Fitting an antibody to a bacterial guanylate kinase

This site on bacterial guanylate kinase poses a mixed chemical problem. Its helices and strands expose hydrophobic side chains, but among them lie charges, serine hydroxyls and backbone groups. A binder has to cover the greasy parts while replacing the hydrogen bonds that the polar parts would otherwise make with water. All structures and outcomes here are computed predictions, and none comes from an experiment.

Target sequence: MSKLIVVTGPSGVGKTTLGKFLIQNLNLKKIITCTTRKIRTGERNGVDYNFFSQLEFKNLIEENRLAEHANVYGNLYGILKNDIYGSLESSHSLVIVDVQGAENIKKIIKKDIFVVFLLPPSRKEISERISKRNQDSIASYKKRIDFLKKEILWSSNADVEIINDDLEKCKKELGKVVSLFLEAS

Starting antibody Fv: VH: QVQLVQSGAEMKKPGSSVKVSCKASGGSINRFTLDWVRQAPGQGLEWMGGIIALLGTLKYAEKFQGRLTITADRATNTAYMELSSLRFEDTAIYYCARGKNLSWVHPRFHYWGQGTLVTVSS VL: DIVMTQSPLSLPVTPGEPASISCRSNQSLAFLDQLYDLNWYLQRPGQSPQVLIYFASQRAPGVPDRFSGSGSGTDFTLKISRVEAEDVGVYYCMQSLSSNITFGPGTKVDIK

Co-folded model of the target and the binder:
Amino acid sequence: MSKLIVVTGPSGVGKTTLGKFLIQNLNLKKIITCTTRKIRTGERNGVDYNFFSQLEFKNLIEENRLAEHANVYGNLYGILKNDIYGSLESSHSLVIVDVQGAENIKKIIKKDIFVVFLLPPSRKEISERISKRNQDSIASYKKRIDFLKKEILWSSNADVEIINDDLEKCKKELGKVVSLFLEAS
Amino acid sequence: QVQLVQSGAEMKKPGSSVKVSCKASGGSINRFTLDWVRQAPGQGLEWMGGIIALLGTLKYAEKFQGRLTITADRATNTAYMELSSLRFEDTAIYYCARGKNLSWVHPRFHYWGQGTLVTVSS
Amino acid sequence: DIVMTQSPLSLPVTPGEPASISCRSNQSLAFLDQLYDLNWYLQRPGQSPQVLIYFASQRAPGVPDRFSGSGSGTDFTLKISRVEAEDVGVYYCMQSLSSNITFGPGTKVDIK
């Protein structure tokens, strides 16, 4: 039975970098998720995300083509049924999602799933990063902290919580724990 | 049903060693952290150390460094602690406790064993 | 080391009445702004400890809502809104912010 690795955690914690490492090092198939977020410089459709308009995404919902979806900061995110179930028919797979996505996936895939929650290296450093990005008001800062708090409180629902303080050390630890899960019956 | 079952009570002399086992069921030791906490008669709780068996990661409280060895046998789903050079003040109930997952960053001690009384007397 | 203290050390109660237990640390337990690594355990007579509260205010699964936790920084409180006979035991606060985990001395709650 093919196994699913879910990589989640706060924004900016290194999900993409460590996800790529796991895919390459453990020969996992990446499940490409869908979004209505505007494509950014350096991103490619069908590689980083499947980028859709709001209307196109709404049609996917109405046609019941999504295994899960969520609204995240005004943008829709989701996973096509054909992509997640098709991938798992043939290979061990990895998906990178936010906490809402991870929670939704756990509701629909009960077995052969391993959830990795990535934490930034310092609590103080997290607060400093948020302050630098949201210098517009005290109220905006508090909303960001409250959201981060809720994400961290969710981490107990993951199978492992990994601090990304030294990238090479983190790769070794994460590679080892995921490899051992993939080898388990 | 998650369960941690510990070995039976021990009577020991000063200077000897004791080895206490903690067998897990209802979950693989490869999926959670496991810690040891003791409680002397009439006293509070004292953390001793812990292990992440899957990774081979160990932590010991400074007070027990050099005397305490924590091990795990993944094949039998059992953790062990061994405390050497026993003293009268090592008389205590020794508990194993496990977490929900493989992290020491998040709060521990979700599930507890029944405890093992170790009595050190001449 | 983070030193934990509790007050009172002994708390006689009458069933049906509220109870309140204080825990104080000598250092901030902030994991993040407004998220504190402070936990509460209950040890009933003759039993192993059981977890009640995580992160200062989060009830563990199966814990009745008459138990609530609050506090910030270095000062924390466990409240029992209406004490029941089964709530007798020793209550410990615990910090896991540092790698050297420490417990408070315990508060013994007993029926008058």
């Amino acid at each position: 039975m093919s196994k699913l690795i879910v990589v989640t955690g706060p924004s900016g914690v290194g999900k993409t970098t460590l996800g790529k490492f796991l895919i390459q090092n453990l020969n996992l198939k990446k499940i490409i998720t869908c979004t209505t977020r505007k494509i950014r410089t350096g991103e490619r459709n069908g590689v980083d995300y499947n980028f859709f308009s709001q209307l196109e995404f709404k049609n996917l919902i109405e046609e019941n083509r999504l295994a899960e979806h969520a609204n995240v900061y005004g943008n829709l995110y989701g996973i096509l049924k054909n992509d997640i179930y098709g991938s798992l028919e043939s290979s061990h797979s990895l998906v990178i999602v936010d906490v809402q996505g991870a929670e939704n996936i756990k509701k629909i895939i009960k077995k052969d799933i391993f959830v990795v929650f990535l934490l930034p290296p310092s609590r103080k450093e997290i607060s400093e990063r948020i302050s630098k990005r949201n210098q517009d008001s005290i109220a905006s800062y508090k909303k960001r902290i409250d959201f981060l708090k809720k994400e961290i409180l969710w981490s107990s629902n993951a199978d492992v919580e990994i601090i990304n303080d030294d990238l090479e050390k983190c790769k070794k630890e994460l590679g080892k724990v995921v490899s051992l899960f993939l080898e388990a019956s | 049903q998650v369960q941690l079952v510990q070995s039976g009570a021990e009577m020991k002399k000063p200077g000897s060693s004791v080895k206490v086992s903690c067998k897990a069921s209802g979950g693989s030791i490869n999926r959670f952290t496991l810690d040891w906490v003791r409680q002397a008669p009439g006293q509070g709780l004292e953390w001793m150390g812990g292990i992440i068996a899957l990774l081979g990661t160990l932590k010991y409280a400074e007070k027990f460094q050099g005397r305490l060895t924590i091990t795990a046998d993944r094949a039998t789903n059992t953790a062990y602690m061994e405390l050497s050079s026993l003293r009268f003040e090592d008389t205590a109930i020794y508990y194993c406790a496990r977490g929900k997952n493989l992290s020491w960053v998040h709060p521990r001690f979700h599930y507890w064993g029944q405890g093992t009384l170790v009595t050190v007397s001449s | 080391d983070i030193v934990m203290t509790q007050s009172p050390l002994s708390l006689p109660v009458t069933p049906g009445e509220p109870a309140s237990i204080s825990c104080r640390s000598n250092q901030s337990l902030a994991f993040l702004d407004q998220l504190y690594d402070l936990n509460w355990y209950l040890q009933r007579p003759g039993q192993s400890p059981q977890v009640l509260i995580y992160f200062a205010s989060q009830r563990a699964p199966g814990v009745p809502d008459r138990f609530s936790g609050s506090g910030s920084g270095t000062d924390f409180t466990l409240k029992i809104s209406r004490v029941e006979a089964e709530d007798v035991g020793v209550y410990y606060c615990m910090q896991s912010l540092s790698s050297n985990i420490t417990f408070g001395p315990g508060t013994k709650v007993d029926i008058k």

Antibody residues carry H: for the heavy chain or L: for the light, and target residues have no prefix. Numbering runs sequentially along each chain, not by an antibody scheme. In the starting model, the heavy chain lies against the strands around Phe114 and Val160 and the helix bearing Leu180, while the light chain covers the region around Arg123 and Ile152. This design is the initial running best.

Changing H:serine 103 to lysine, in CDR-H3, is predicted to destabilize the complex. The serine rests against Glu161, whereas the lysine leans on Val160 and reaches Glu173 to form a salt bridge. That charge pair may not repay the cost of ordering a long side chain and leaving Glu161. The serine stays.

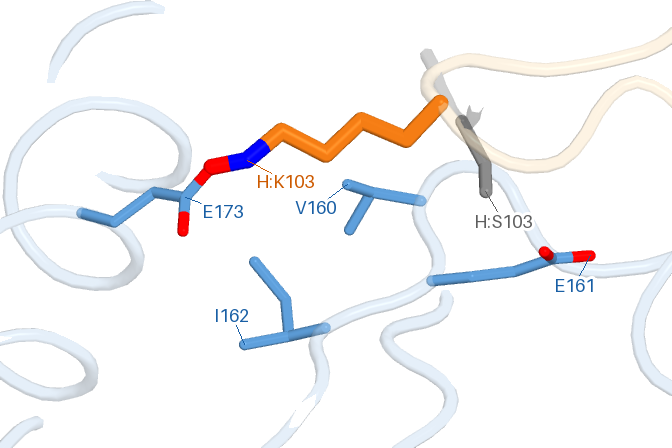
H:Ser103 to lysine near Val160, Glu161 and Glu173, with the old side chain gray, the new one orange and target residues blue. Here and below, any dashes link polar atoms that lie close in one sampled model; the text goes by what most predictions agree on, which may be fewer bonds.

A mutant combining H:leucine 102 to asparagine with L:alanine 30 to proline ranks worse. H:Leu102, in CDR-H3, nestles against Phe114 and Val160 and forms a backbone hydrogen bond with Asp159. Asparagine keeps only the Val160 contact, and neighbouring H:Asn101 loses its bond to Glu161. In CDR-L1, alanine and proline both merely graze Arg123. A polar amide on a hydrophobic patch is the likelier culprit, though the changes are not separated. Neither is kept.

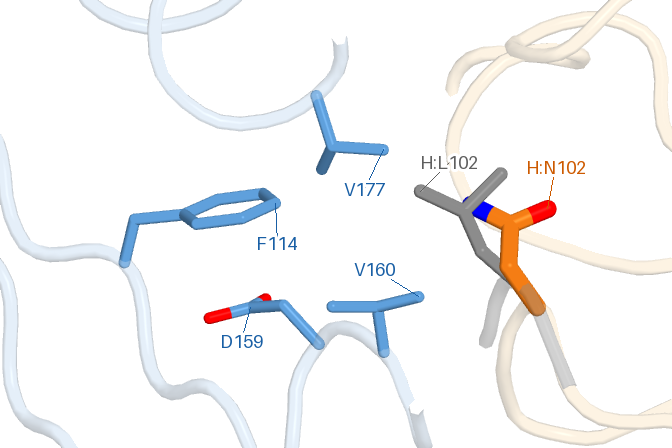
H:Leu102 to asparagine, with Phe114, Asp159, Val160 and Val177.

With L:phenylalanine 31 to tyrosine, the modelled interaction gets stronger. This CDR-L1 residue already has a backbone hydrogen bond with Arg123. Tyrosine retains it, settles against Ile152 and adds a hydrogen bond to the backbone of Pro120. The added hydroxyl plausibly anchors the ring where hydrophobic surface meets an exposed loop. This mutant becomes the running best.

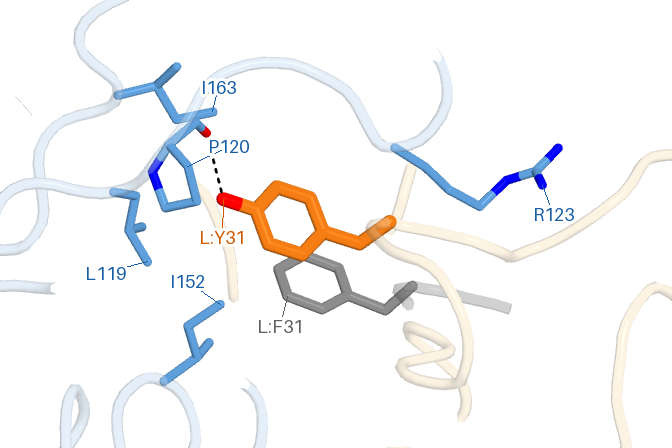
L:Phe31 to tyrosine, with Leu119, Pro120, Arg123, Ile152 and Ile163.

Pairing H:leucine 102 to lysine with L:leucine 35 to proline gives a mutant that ranks far lower. The model cannot place it with confidence, so its contacts are unknown. It removes both the leucine on Phe114 and Val160 and the CDR-L1 leucine lying across Lys149, Ile152 and Leu153. Lysine would bring charge to a greasy patch and proline could distort its loop; either might be responsible. Both leucines remain.

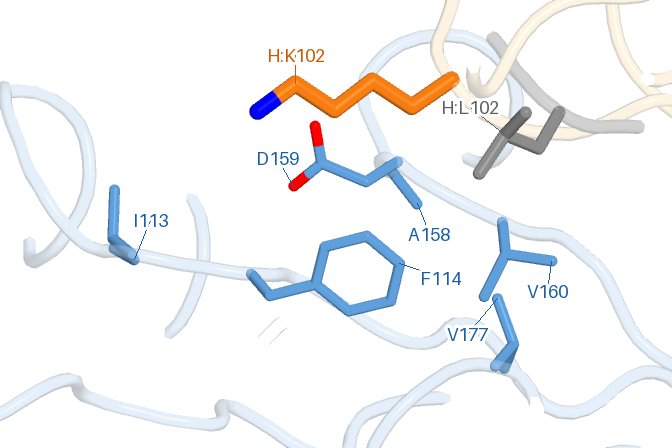
H:Leu102 to lysine, laid onto the earlier design's pose near Phe114, Asp159 and Val160.

The mutant carrying H:leucine 54 to phenylalanine and H:proline 107 to glutamate outperforms the running best in silico. In CDR-H2, the leucine reaches only Leu180, while the ring spreads over Val177, Leu180 and Phe181. In CDR-H3, the proline makes no lasting contact, while glutamate touches Ser156 and hydrogen-bonds to it.

The neighbours adjust too. H:Lys100 trades its bond to Asn157 for one to Ser156, and H:Ser103 gains a bond to the Glu161 backbone. H:Asn101 loses its bond to the Ser155 backbone, and H:Leu55 stops packing against Lys176. This mutant alone cannot tell us which change matters, and both go forward.

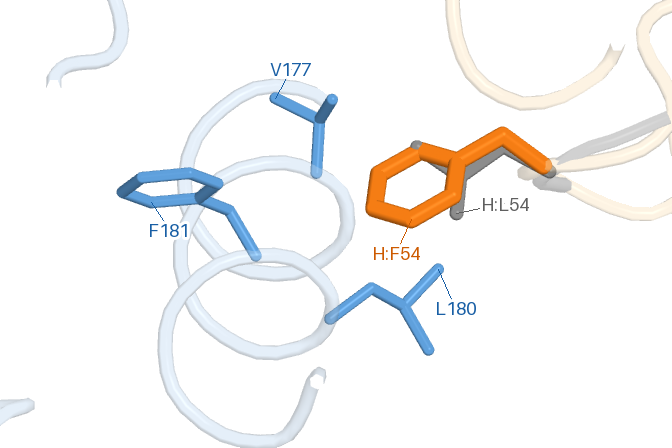
H:Leu54 to phenylalanine, with Val177, Leu180 and Phe181.

Changing H:phenylalanine 54 to leucine, a reversion that leaves H:Glu107 in place, is predicted to destabilize the complex greatly. Contact shrinks back to Leu180, leaving Val177 and Phe181 behind. Because only this residue differs, the comparison shows that the phenylalanine matters, probably because its broad ring spans more of the helix face. It is retained.

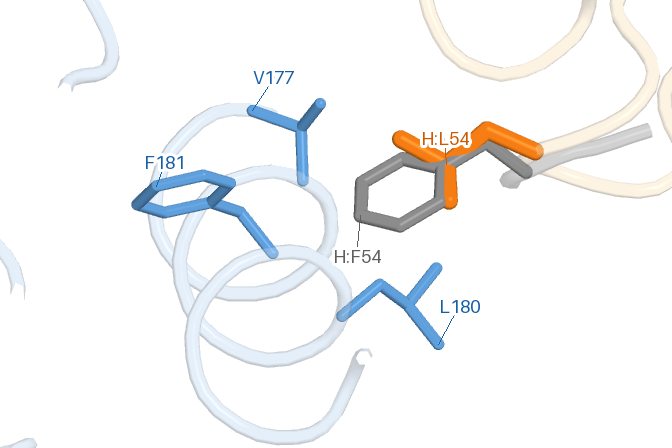
H:Phe54 to leucine, with Val177, Leu180 and Phe181.

When L:tyrosine 31 goes to glycine, the mutant ranks far worse. The packing against Pro120 and Ile152 and the bond to the Pro120 backbone disappear, leaving a faint touch on Arg123. L:Leu32 also leaves Leu148, and even H:Lys100 lets go of Ser156. Such spreading losses suggest that the tyrosine helps seat the wider interface, and it stays.

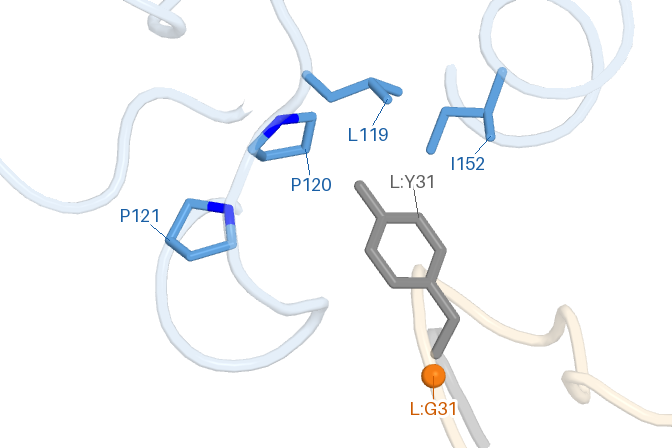
L:Tyr31 to glycine, with Leu119, Pro120, Pro121 and Ile152.

Changing H:glutamate 107 to serine leaves the ranking about the same. The shorter side chain has no steady hold on Ser156. Also lost are the H:Lys100 bond to Ser156, the H:Leu55 backbone bond to Lys176 and the H:Val105 contact with Glu161. These contacts seem to be worth little, which points to H:Phe54 as the main source of the earlier paired gain. The running best keeps its glutamate.

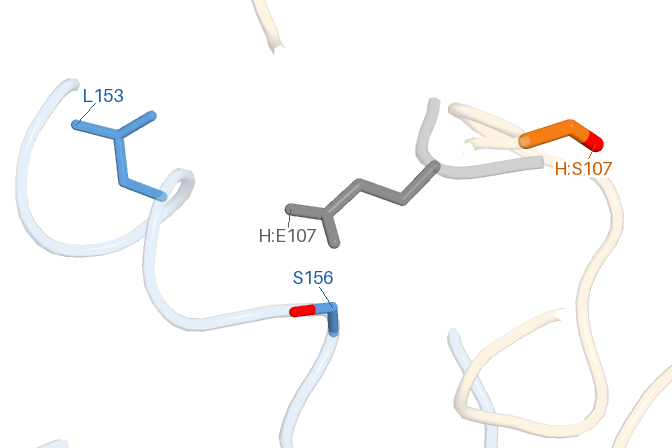
H:Glu107 to serine, with Leu153 and Ser156.

With H:phenylalanine 54 to isoleucine and H:leucine 102 to arginine together, the modelled interaction gets much weaker. No reliable binding pose emerges. The mutant gives up the ring on the Leu180 helix and puts a large charged group in place of the leucine on Phe114 and Val160. Both changes could hurt, but their shares are unknown, and both are dropped.

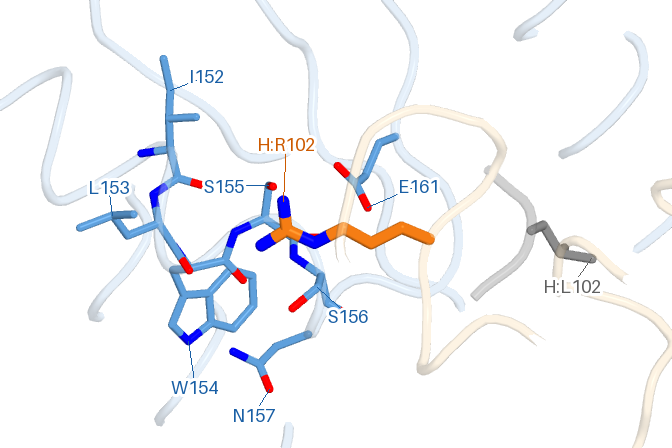
H:Leu102 to arginine, laid onto the earlier design's pose near Ser155, Ser156, Asn157 and Glu161.

Combining L:alanine 30 to valine with L:isoleucine 101 to proline is predicted to stabilize the complex. Neither position, in CDR-L1 and CDR-L3 respectively, touches the target consistently before or after, so the contacts do not explain the gain. Valine and proline both restrict backbone motion and might steady the loops, but that is conjecture. The pair joins the running best.

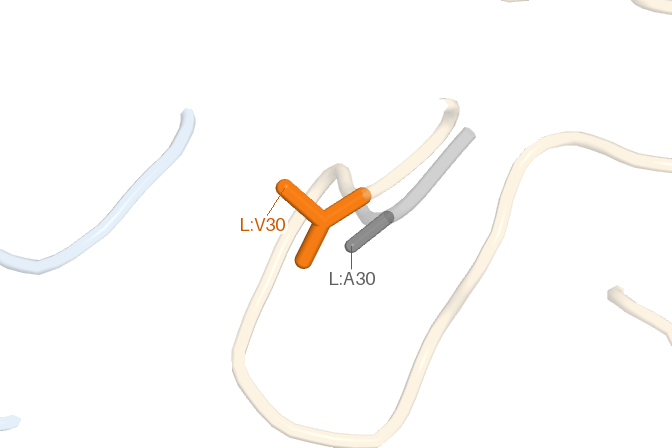
L:Ala30 to valine, with no target residue close enough to be drawn.

The mutant with H:phenylalanine 54 to valine and H:lysine 100 to arginine ranks lower. The ring covers Leu180 and Phe181 in the running best, whereas valine reaches only Leu180. In CDR-H3, arginine preserves the lysine's hold on Ser156 and adds a bond to Asn157. H:Arg31 also gains contact with Phe114, and H:Leu55 with Lys176. These additions apparently fail to offset the missing ring, although the arginine's own effect is not isolated. The running best stands.

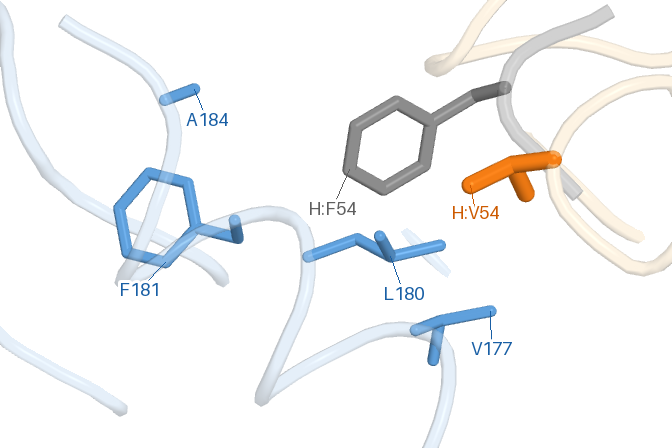
H:Phe54 to valine, with Val177, Leu180, Phe181 and Ala184.

Changing L:glutamine 34 to aspartate along with L:glutamine 58 to asparagine makes no clear difference in silico. In CDR-L1, a hydrogen bond to Lys149 becomes a salt bridge, with packing preserved. In CDR-L2, asparagine rests on Leu153 just as glutamine does. Water competes for charged groups, which may be why the salt bridge brings no evident advantage. Both glutamines stay.

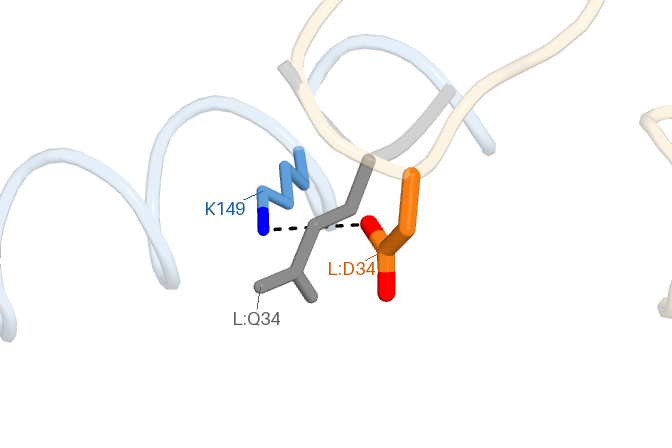
L:Gln34 to aspartate, with Lys149.

A mutant with H:leucine 102 to phenylalanine and L:leucine 35 to phenylalanine underperforms badly in silico. The model finds no dependable placement for it. Both replacements are hydrophobic, so greasiness alone is not enough. A rigid ring may be too bulky against Phe114 and Val160, against the Ile152 helix, or at both sites. The leucines are kept.

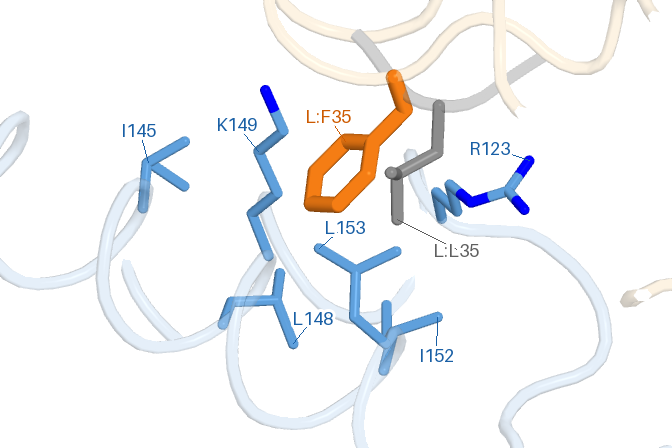
L:Leu35 to phenylalanine, with Leu148, Lys149, Ile152 and Leu153.

Changing L:tyrosine 31 to phenylalanine together with L:aspartate 33 to glycine makes the modelled interaction weaker. The tyrosine bonds to the backbones of Pro120 and Arg123 and packs against Ser122 and Ile152, but phenylalanine only brushes Leu119 and Ile152. Glycine forfeits the aspartate's bond to Ser127 and just skims Arg123, while L:Leu32 slips off Leu148. H:His106 gains contacts with Ser155, Ser156 and Glu161, evidently without making up the loss. The result agrees with the earlier benefit of the hydroxyl, though the glycine may contribute. Neither change is adopted.

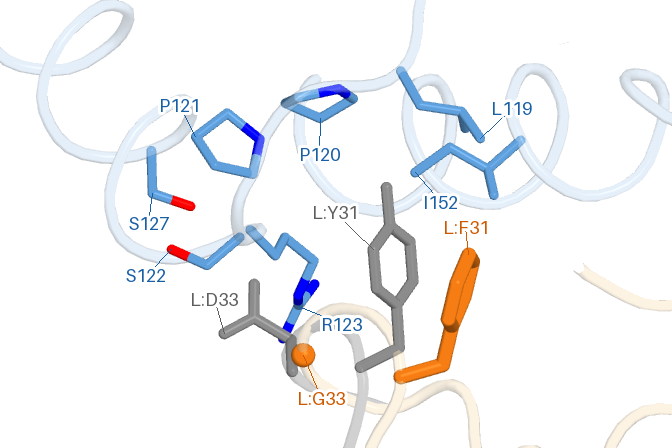
L:Tyr31 to phenylalanine and L:Asp33 to glycine, with Pro120, Arg123, Ser127 and Ile152.

The overall best design carries H:Phe54, H:Glu107, L:Val30, L:Tyr31 and L:Pro101. It ranks far higher than the start, and its interface is predicted with confidence.

Final sequence: VH: QVQLVQSGAEMKKPGSSVKVSCKASGGSINRFTLDWVRQAPGQGLEWMGGIIAFLGTLKYAEKFQGRLTITADRATNTAYMELSSLRFEDTAIYYCARGKNLSWVHERFHYWGQGTLVTVSS VL: DIVMTQSPLSLPVTPGEPASISCRSNQSLVYLDQLYDLNWYLQRPGQSPQVLIYFASQRAPGVPDRFSGSGSGTDFTLKISRVEAEDVGVYYCMQSLSSNPTFGPGTKVDIK

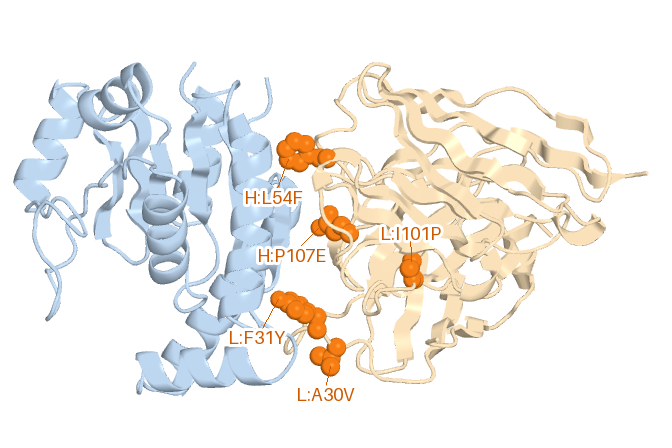
The whole final complex, with the target pale blue, the binder pale orange and side chains that differ from the start as orange spheres.

For this target, the predictions most clearly favor a broad aromatic ring at H:54, over Leu180 and Phe181, and tyrosine at L:31, where it can both cover Ile152 and bond to the Pro120 backbone. They also favor leucine at H:102, on Phe114 and Val160, and at L:35, on Ile152 and Leu153, although these were only ever changed alongside another position. Serine is preferred to lysine at H:103. L:Val30 and L:Pro101 help as a pair, for reasons that remain unclear.

Polar contacts at H:107, L:34 and L:58 appear more forgiving, and the new salt bridges tried here bring no predicted gain. The models argue against shrinking either aromatic anchor and, more tentatively, against putting polar, charged or bulkier residues at H:102, or proline or phenylalanine at L:35.